# Supplementary Note: Residue-Level Determinants of a Modelled Nanobody Interface with a DUF982 Domain-Containing Protein

## The target and its site

The target is a DUF982 domain-containing protein from Rhizobiaceae, and the chain shown may be only one domain of it. The label DUF marks a domain of unknown function.

Target sequence: MHVHSWKPAVEIEIGLGKYRHIATVEDAARQLLGDWPSSGKAFVRAQQACLDAIEEKASTDRARKAFIDACREADIFVRN

The binder is a nanobody, a single antibody domain that reaches its target mainly through three loops, CDR1, CDR2 and CDR3.

Starting binder sequence: QVQLQESGGGLEQPGGSLRLSCATSGVIGRILLSGWYRQAPGKQRELVATFRKSGKTNYADFVEGRFTISRDNAKNTVYLQMNGLRPEDTAVYYCHALIQFPGSPSLSVYWGQGTQVTVSS

Folding the sequences together gives this model.
């Protein structure tokens, strides 16, 4: 089992009042590589940070922060 | 066993072109991301281009429209068309893939062995 968890989970808005619970690097990577609405610099950094965390070359916290930055770039609301 | 095999590297003149190929074999599951990185001697590995399962692409700023990534799904092969080559493009080019295996929440990263691209100054 090779999932890479982070705390706290990142809650991203996917519809009005609907949130998706993102608690692992793998879940974040699946979001970025699916229907992700942007492809700017924060998106690229988040992809790289997730890959690095999966390979255990960098921390899950670094990937978590990069994922949040990618959400902001894409105008995806993140709540606490 | 997943294997990525690069080909197409070589020596070119500035302004020339090369087409890199990355054939993927042994995949059981889904390839979520394919891409190309490069590493020049004494430098860090850097992203060149990515191709997502959705068909969307992304390029590093230094590509400046000169390179194009594409995929032939029937052959499980990803290409990097490199035009307008510059001496700064000299590096070992690595393909990579991010794969999700069936029934697993885990993801795995795979790398090829690399192919040398040399652009004379």

Both chains are numbered sequentially along the sequences shown, so the binder's numbers are not those of a standard antibody scheme. Structures and binding outcomes alike are computed; they are plausible, but nothing here has been measured.

The site combines helices and loops. Its greasy side chains include target V3, L33, F43, V44, L51 and I54, and among them lie polar or charged residues such as E26, R30, Q47, Q48, E55 and K57. In the starting pose, binder L33 (CDR1) packs on target L33 and Q47. From CDR2, the side chains of R52 and K56 hydrogen-bond to the backbone of target L32 and W36. In CDR3, L98 packs on target L51, P105 on V3, L107 on E26 and I54, and V109 on I54 and E55. Framework residues Y37 and W111 hydrogen-bond to target Q48 and E55.

Each mutant below is compared with the working design, which at first is the starting binder. Edits are carried forward only where the text says so.

## CDR2 and CDR3 contacts around L33, W36 and I54

For the R52F + L98M mutant, the interface with the target is predicted to bind far worse, and the working design stays as it is. R52 had bonded to the backbone of target L32 and packed on L33 and F43, while L98 had packed on L51. The model finds no reliable placement for the mutant, so its new contacts cannot be read. Phenylalanine cannot replace arginine's hydrogen bond, which may contribute, but the two edits are not separated.

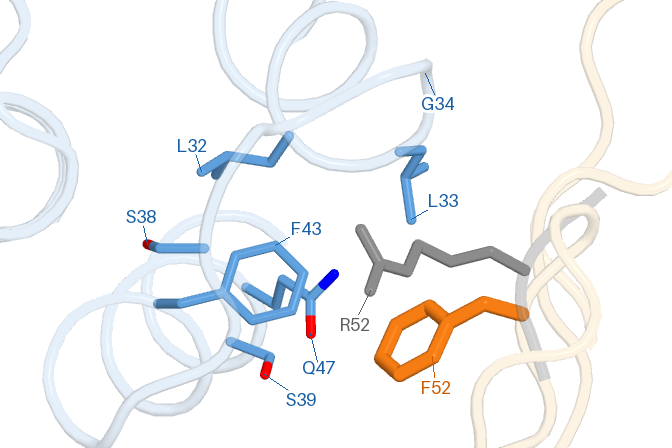
Close-up of R52F, with the old side chain gray, the new one orange and target residues, including L32, L33 and F43, blue. These views use one predicted model apiece and draw its polar contacts as dashes; some don't hold up in repeat predictions, and the text doesn't count them.

Swapping in K56Y + L107V is predicted to leave a much weaker binder of the target, and neither edit is kept. The K56 side chain had bonded to the backbone of target W36, and L107 had packed on E26 and I54. Again the modelled pose is too uncertain to show what replaces them. Valine is smaller than leucine and may fill less of the space by I54, though K56Y could equally be responsible.

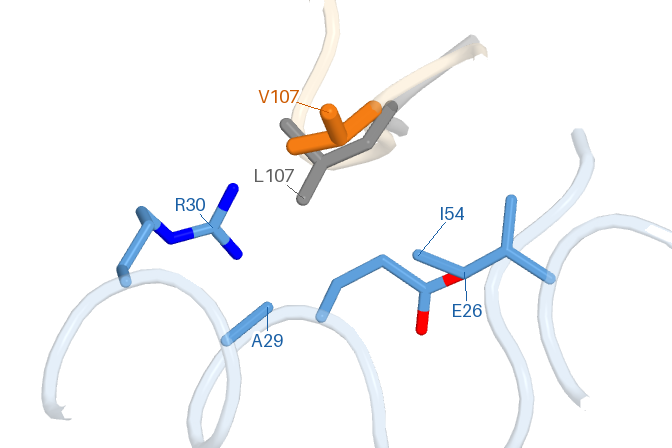
Close-up of L107V, laid onto the earlier design's pose, near target E26, R30 and I54.

The L33D + S106A + V109T mutant probably binds much less strongly, so the working design is unchanged. Three contacts are at stake: binder L33 on target L33 and Q47, the S106 side chain's bond to the backbone of H2, and V109 on I54 and E55. No dependable pose emerges. L33D and V109T both make a greasy side chain more polar, a plausible cost at a partly greasy surface, but the group does not show which edit matters.

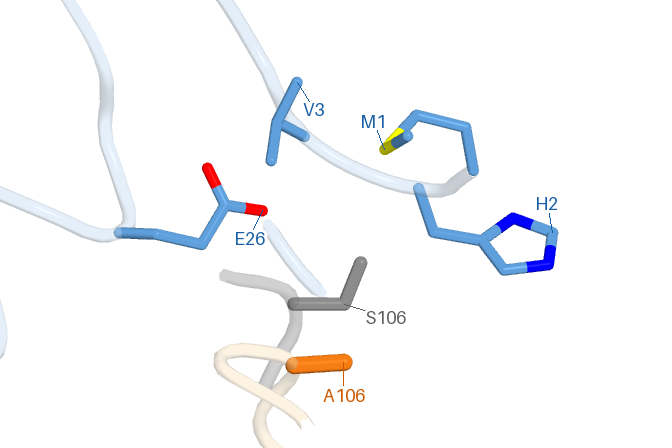
Close-up of S106A, laid onto the earlier design's pose, near target M1, H2 and V3.

## CDR1 and the CDR3 tip, from L33 to the N-terminus

It is the L33D + L98F + P105R mutant whose binding to the target is assessed next, and that binding is predicted to be weaker than that of the working design, which is retained. This time the pose is readable. D33 packs on target L33 and hydrogen-bonds to Q47, F98 packs on L33 and L51, and R105 adds a salt bridge with D27 while keeping the contact with V3 and the backbone bond to R30. Against these gains, Y37 loses its bond to Q48 and V109 its packing on E55. The new polar contacts evidently do not compensate in the model, perhaps because burying a charge at position 33 is costly.

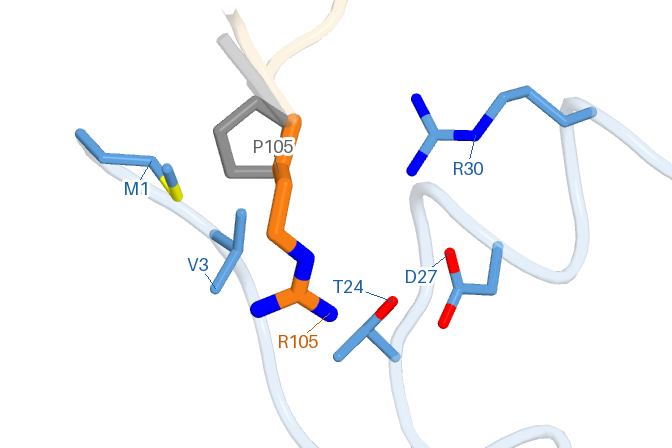
Close-up of P105R near target V3, D27 and R30.

Following I28T + S34D + S106A, predicted binding to the target is about unaltered, and the working design stands. Positions 28 and 34 have no steady target contact before or after. At 106, the serine's bond to the backbone of target H2 gives way to alanine packing on M1. Alanine's small greasy side chain may make up for the lost bond. S106A also makes it less likely that this edit alone caused the large loss in the previous mutant that carried it.

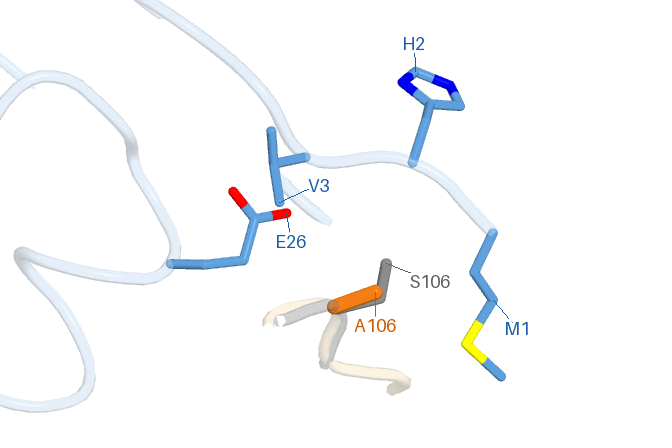
Close-up of S106A near target M1, H2 and V3.

For the L33V + R52P mutant, the interface with the target is predicted to bind about as well as before, and the working design is kept. V33 still packs on target L33 but no longer on Q47. P52 also keeps L33, while losing F43 and the bond to the backbone of L32. Elsewhere, Y37 trades its bond to Q48 for packing on L51, L47 gains contact with V44 and a backbone bond to Q48, and L98 leaves L51. Valine remains greasy, which may be why position 33 accepts it here, although one edit could be masking the other.

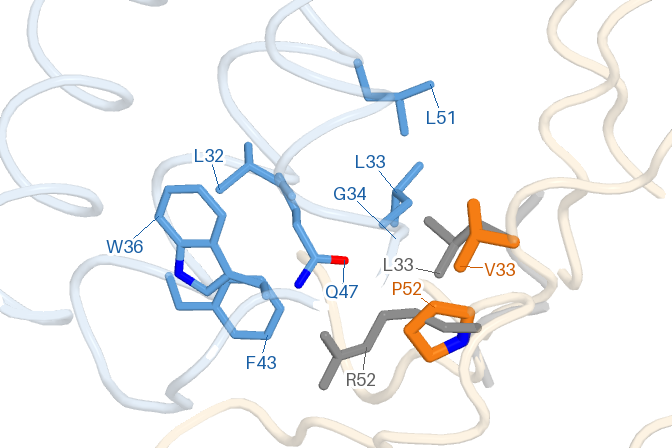
Close-up of R52P and L33V near target L33, F43, Q47 and L51.

Swapping in L32K is predicted to leave a much weaker binder of the target, and the leucine remains. Binder L32 makes only slight contact with target R30 and L33, yet after this single edit the model cannot place the complex with confidence. Lysine brings a positive charge close to the positively charged target R30, so repulsion is a reasonable inference. Because the edit stands alone, the loss belongs to it.

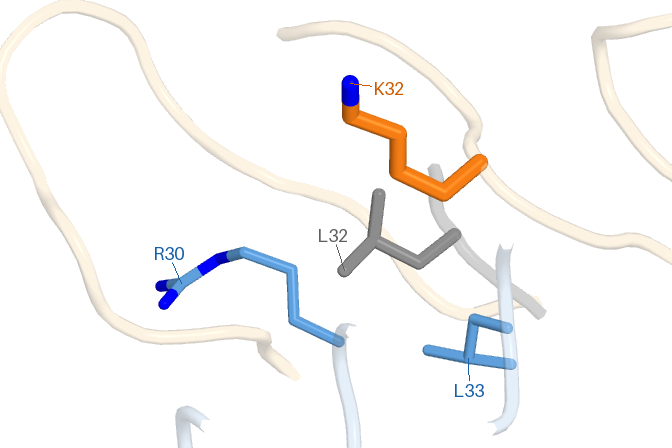
Close-up of L32K near target R30 and L33.

The L32F + L33R + L107P mutant probably binds much less strongly, and the working design is untouched. The edits replace three neighboring or nearby leucines of the interface: L32, lightly touching target R30 and L33; L33, packed on L33 and Q47; and L107, packed on E26 and I54. The new pose is unreliable. Arginine's charge at position 33 is a likely burden, but the three effects cannot be divided.

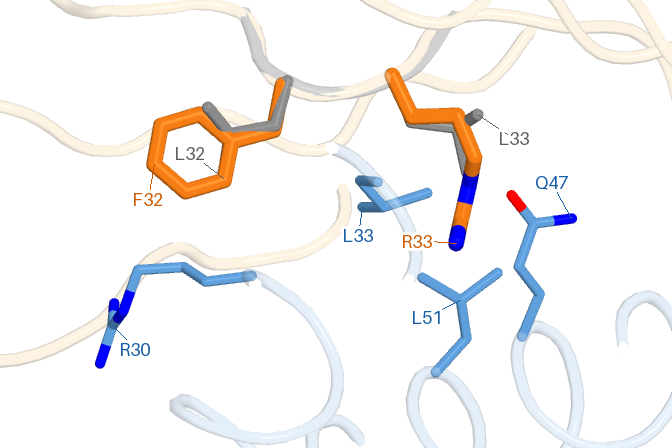
Close-up of L33R and L32F, laid onto the earlier design's pose, near target R30, L33, Q47 and L51.

## CDR2 position 52 and the CDR3 rim

It is the R52D + F101H mutant whose binding to the target is assessed now, and that binding is predicted to be stronger than that of the working design; both edits are carried forward. D52 gives up the bond to the backbone of target L32 and the packing on L33 and F43, keeping only a light touch on L33. Position 101 has no steady contact either way. Meanwhile K56 gains a side-chain bond to the backbone of S38 and packs on F43. Aspartate is much smaller than arginine, which may leave K56 more room, but F101H could also contribute.

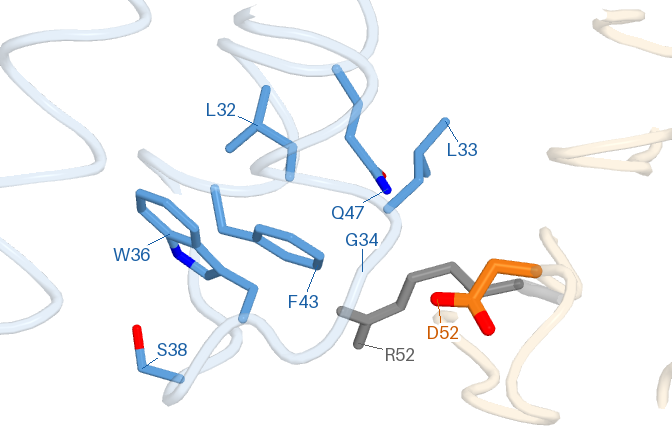
Close-up of R52D near target L32, L33, S38 and F43.

Following P105L + S108F, predicted binding to the target is about unaltered, and the working design, now with D52 and H101, continues. L105 keeps its backbone bond to target R30 but loses V3. S108 had only brushed I54, and F108 has no steady contact. S106 also leaves M1, and V109 leaves I54. Leucine is still greasy, like proline, which may help it pass at 105; the lost contacts seem to matter little in this model.

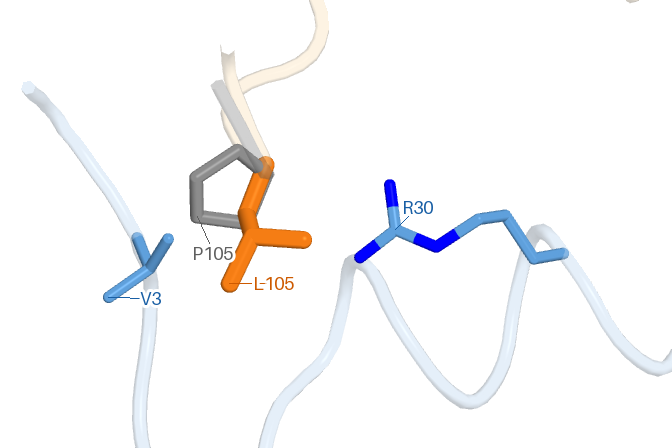
Close-up of P105L near target V3 and R30.

For the T50I + P105N mutant, the interface with the target is predicted to bind far worse, and neither edit is retained. I50 touches target Q47 as lightly as T50 did. N105 keeps the backbone bond to R30 and loses V3, just as L105 did without a predicted penalty. The contacts therefore do not explain so large a drop, and the pair does not reveal which edit causes it.

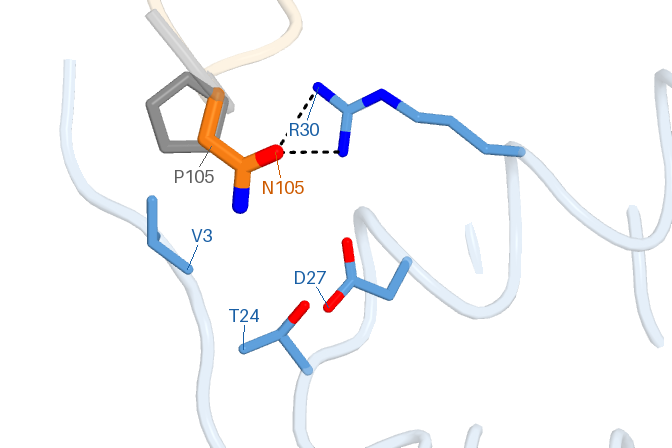
Close-up of P105N near target V3, D27 and R30.

Swapping in H96Y + L98Y + L107R is predicted to leave a much weaker binder of the target, so the original three residues stay. H96 had touched target L51 lightly, L98 had packed on it, and L107 had packed on E26 and I54. No trustworthy arrangement replaces these contacts. The edits put larger or charged side chains where two leucines had packed, a plausible source of strain, but no single one can be blamed.

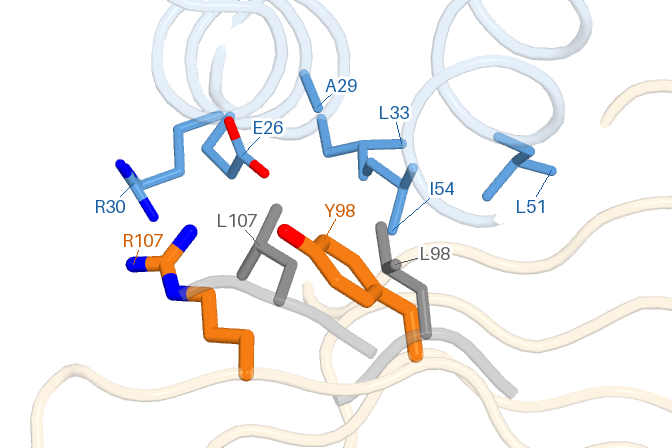
Close-up of L107R and L98Y, laid onto the earlier design's pose, near target E26, R30, L51 and I54.

## The loop edges near G34, M1 and V3

The L33F + S54P + S106N mutant probably binds much less strongly, and the working design remains. Binder L33 had packed on target L33, S54 had lightly touched G34, and S106 had packed on M1. The model offers no firm pose for the replacements. Phenylalanine is bulkier than leucine and may fit poorly at 33, but S54P and S106N are untested on their own.

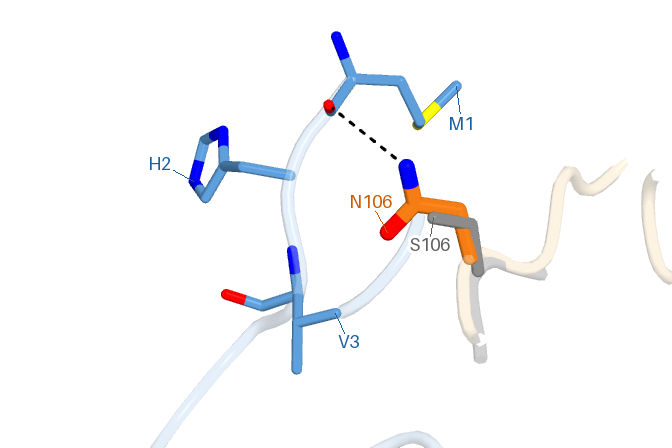
Close-up of S106N near target M1, H2 and V3.

It is the S54G + P105F + S108D mutant whose binding to the target is assessed at this point, and that binding is predicted to be weaker than that of the working design, which is kept. G54 loses the slight contact with target G34, and D108 the one with I54. F105 retains the backbone bond to R30 but not the packing on V3, and V109 leaves I54. Several of these losses also occur with P105L + S108F, where binding is predicted to hold, so the contacts alone do not account for the result.

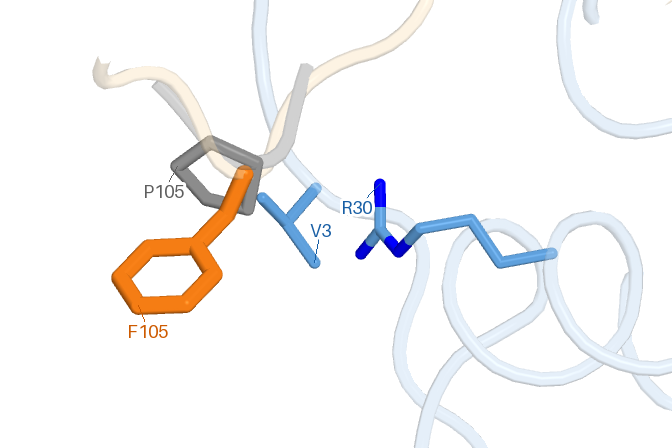
Close-up of P105F near target V3 and R30.

Following R30E + K53I + I99V, predicted binding to the target is enhanced, and all three edits join the working design. Binder positions 30 and 99 have no steady contact before or after, and I53 keeps a light touch on target L33 but not on G34. Elsewhere, the S54 side chain gains a bond to the backbone of G34, and L107 adds packing on target R30. The edits remove two positive charges from the binder, which may ease its approach to target R30, though their separate shares are unknown.

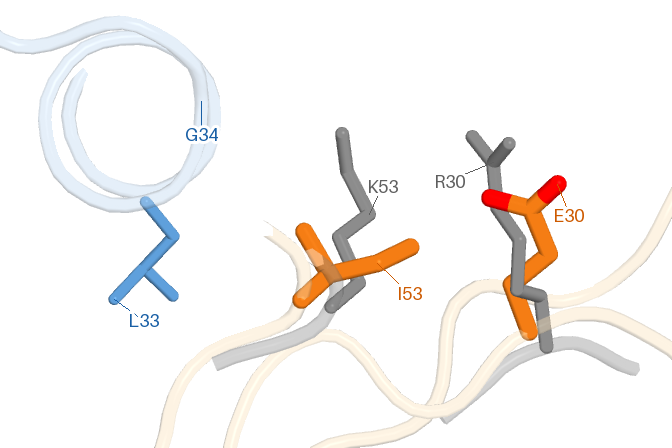
Close-up of K53I and R30E near target L33 and G34.

## CDR2 and the greasy center around V44 and L51

For the D52E + L107I mutant, the interface with the target is predicted to bind worse, and D52 and L107 are kept. E52 does more than D52 locally, packing on target L33 and hydrogen-bonding to Q47. I107 still packs on E26 and I54 but loses R30. Other contacts also go: binder L33 on L51, S54 to the backbone of G34, and K56 to the backbone of W36. Glutamate's extra length may disturb its neighbors, though L107I could share the cost.

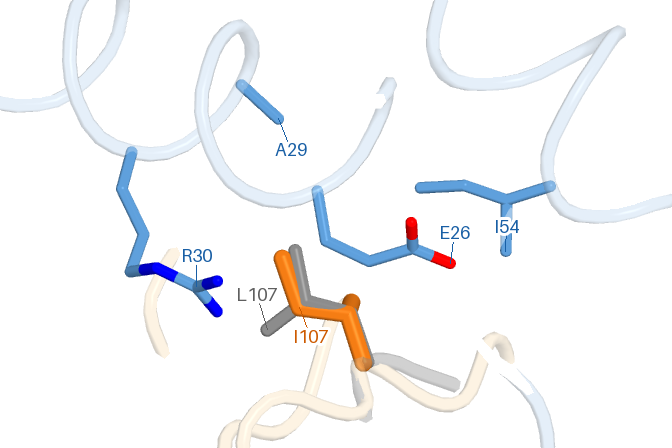
Close-up of L107I near target E26, R30 and I54.

Swapping in N58W is predicted to leave a stronger binder of the target, and the tryptophan is carried forward. N58 had packed on target F43 and V44; W58 packs on S39 and V44. Binder L33 shifts from target L33 to Q47, V109 gains L51, and the D52 side chain bonds to the backbone of G34 as S54 gives up its bond there. Tryptophan's large aromatic surface plausibly suits this partly greasy patch. As a single edit, it accounts for the predicted gain by itself.

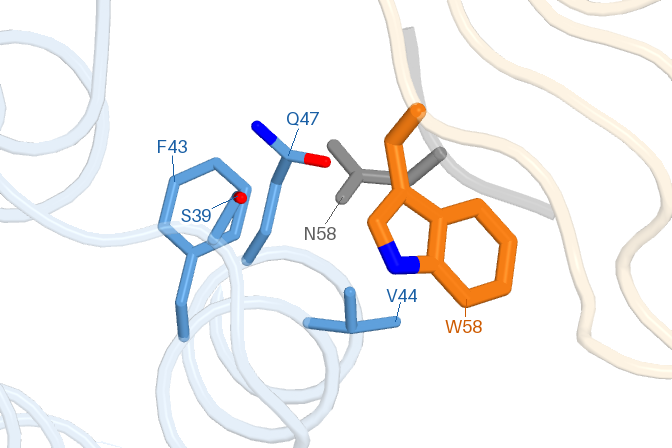
Close-up of N58W near target S39, F43 and V44.

The L33S mutant probably binds much less strongly, and the leucine stays. Binder L33 had packed on target Q47 and L51; S33 reaches only target L33. L32 also loses its packing on L33, L47 its packing on Q48, and D52 its bond to the backbone of G34, while Y37 gains packing on Q48. Serine is small and polar, so it likely fills this greasy spot poorly. No other edit shares the blame.

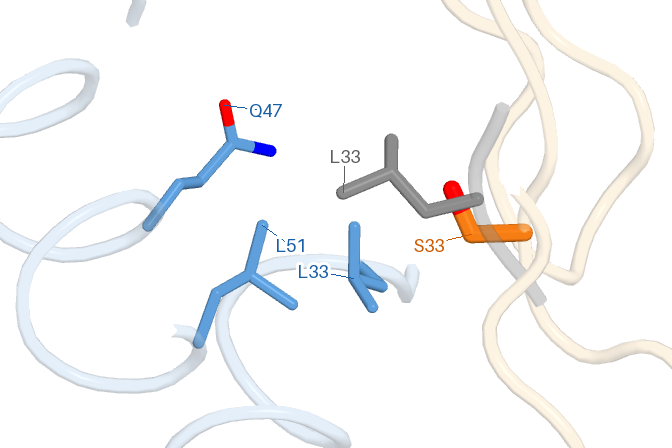
Close-up of L33S near target L33, Q47 and L51.

It is the H96F + Q100W mutant whose binding to the target is assessed here, and that binding is predicted to be far weaker than that of the working design, which stands. F96 gains packing on target L51, but W100 loses the hydrogen bond Q100 made to R30 and only skims that residue. Binder L33 moves from Q47 and L51 to target L33, and Y37 loses its bond to Q48. Losing a polar partner for R30 may outweigh the added aromatic contact, although the two edits are not separated.

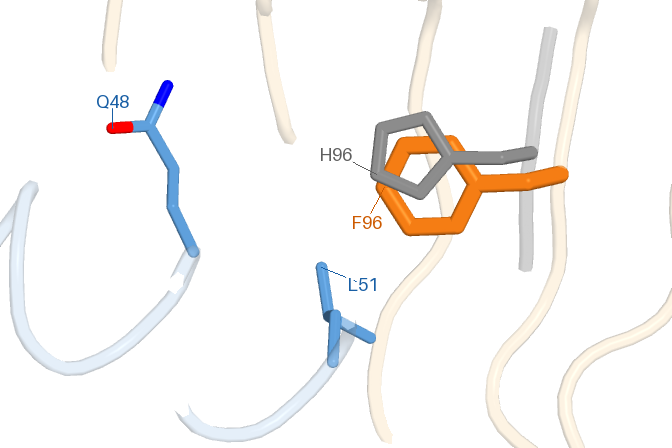
Close-up of H96F near target Q48 and L51.

## The assembled interface

The best design overall is the working design as it stood after N58W. It differs from the start by R30E, R52D, K53I, N58W, I99V and F101H, and is predicted to bind far better than the starting binder.

Final binder sequence: QVQLQESGGGLEQPGGSLRLSCATSGVIGEILLSGWYRQAPGKQRELVATFDISGKTWYADFVEGRFTISRDNAKNTVYLQMNGLRPEDTAVYYCHALVQHPGSPSLSVYWGQGTQVTVSS

Its modelled pose is confident. Binder L33 packs on target Q47 and L51, W58 on S39 and V44, L107 on E26, R30 and I54, and V109 on L51, I54 and E55. The K56 side chain bonds to the backbone of W36 and S38, and Q100 bonds to R30.

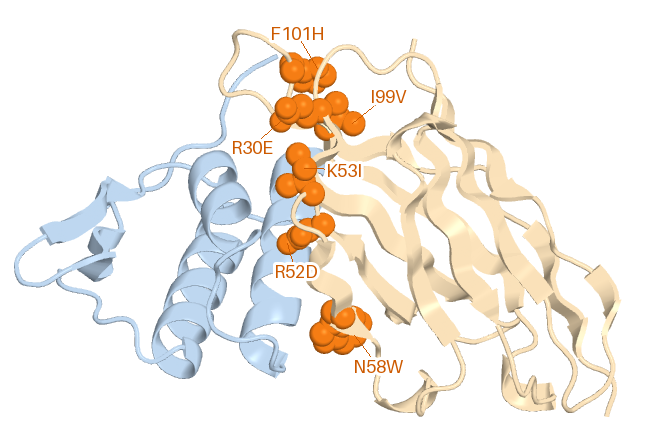
The whole final complex, with the target pale blue, the binder pale orange and the side chains that differ from the start shown as orange spheres.

## What this target wants from a binder

The predictions favor a greasy core with selective polar contacts around it. Position 33 wants a medium-sized greasy side chain: leucine is best supported, valine passes alongside R52P, and serine alone is very costly. Aspartate, arginine and phenylalanine there appear only in weaker groups. Position 32 should stay leucine, and lysine in particular should be avoided.

In CDR2, tryptophan at 58 is the clearest single gain. Aspartate at 52 belongs to a favorable pair, while glutamate there appears in a weaker one. K56 is worth keeping for its bonds to the target's backbone, although its only replacement, tyrosine, was tried together with L107V.

In CDR3, leucine is the safest choice at 98 and 107, since every replacement tried falls in a weaker group, though none is isolated. Q100 offers a polar partner for target R30. Position 105 tolerates leucine in one pair, but asparagine, phenylalanine and arginine all accompany losses, so proline remains a sound default. Position 106 appears to accept serine or alanine.

Finally, more contacts do not guarantee a better prediction: D33, E52 and F96 each gain some, yet their mutants are all expected to bind less well.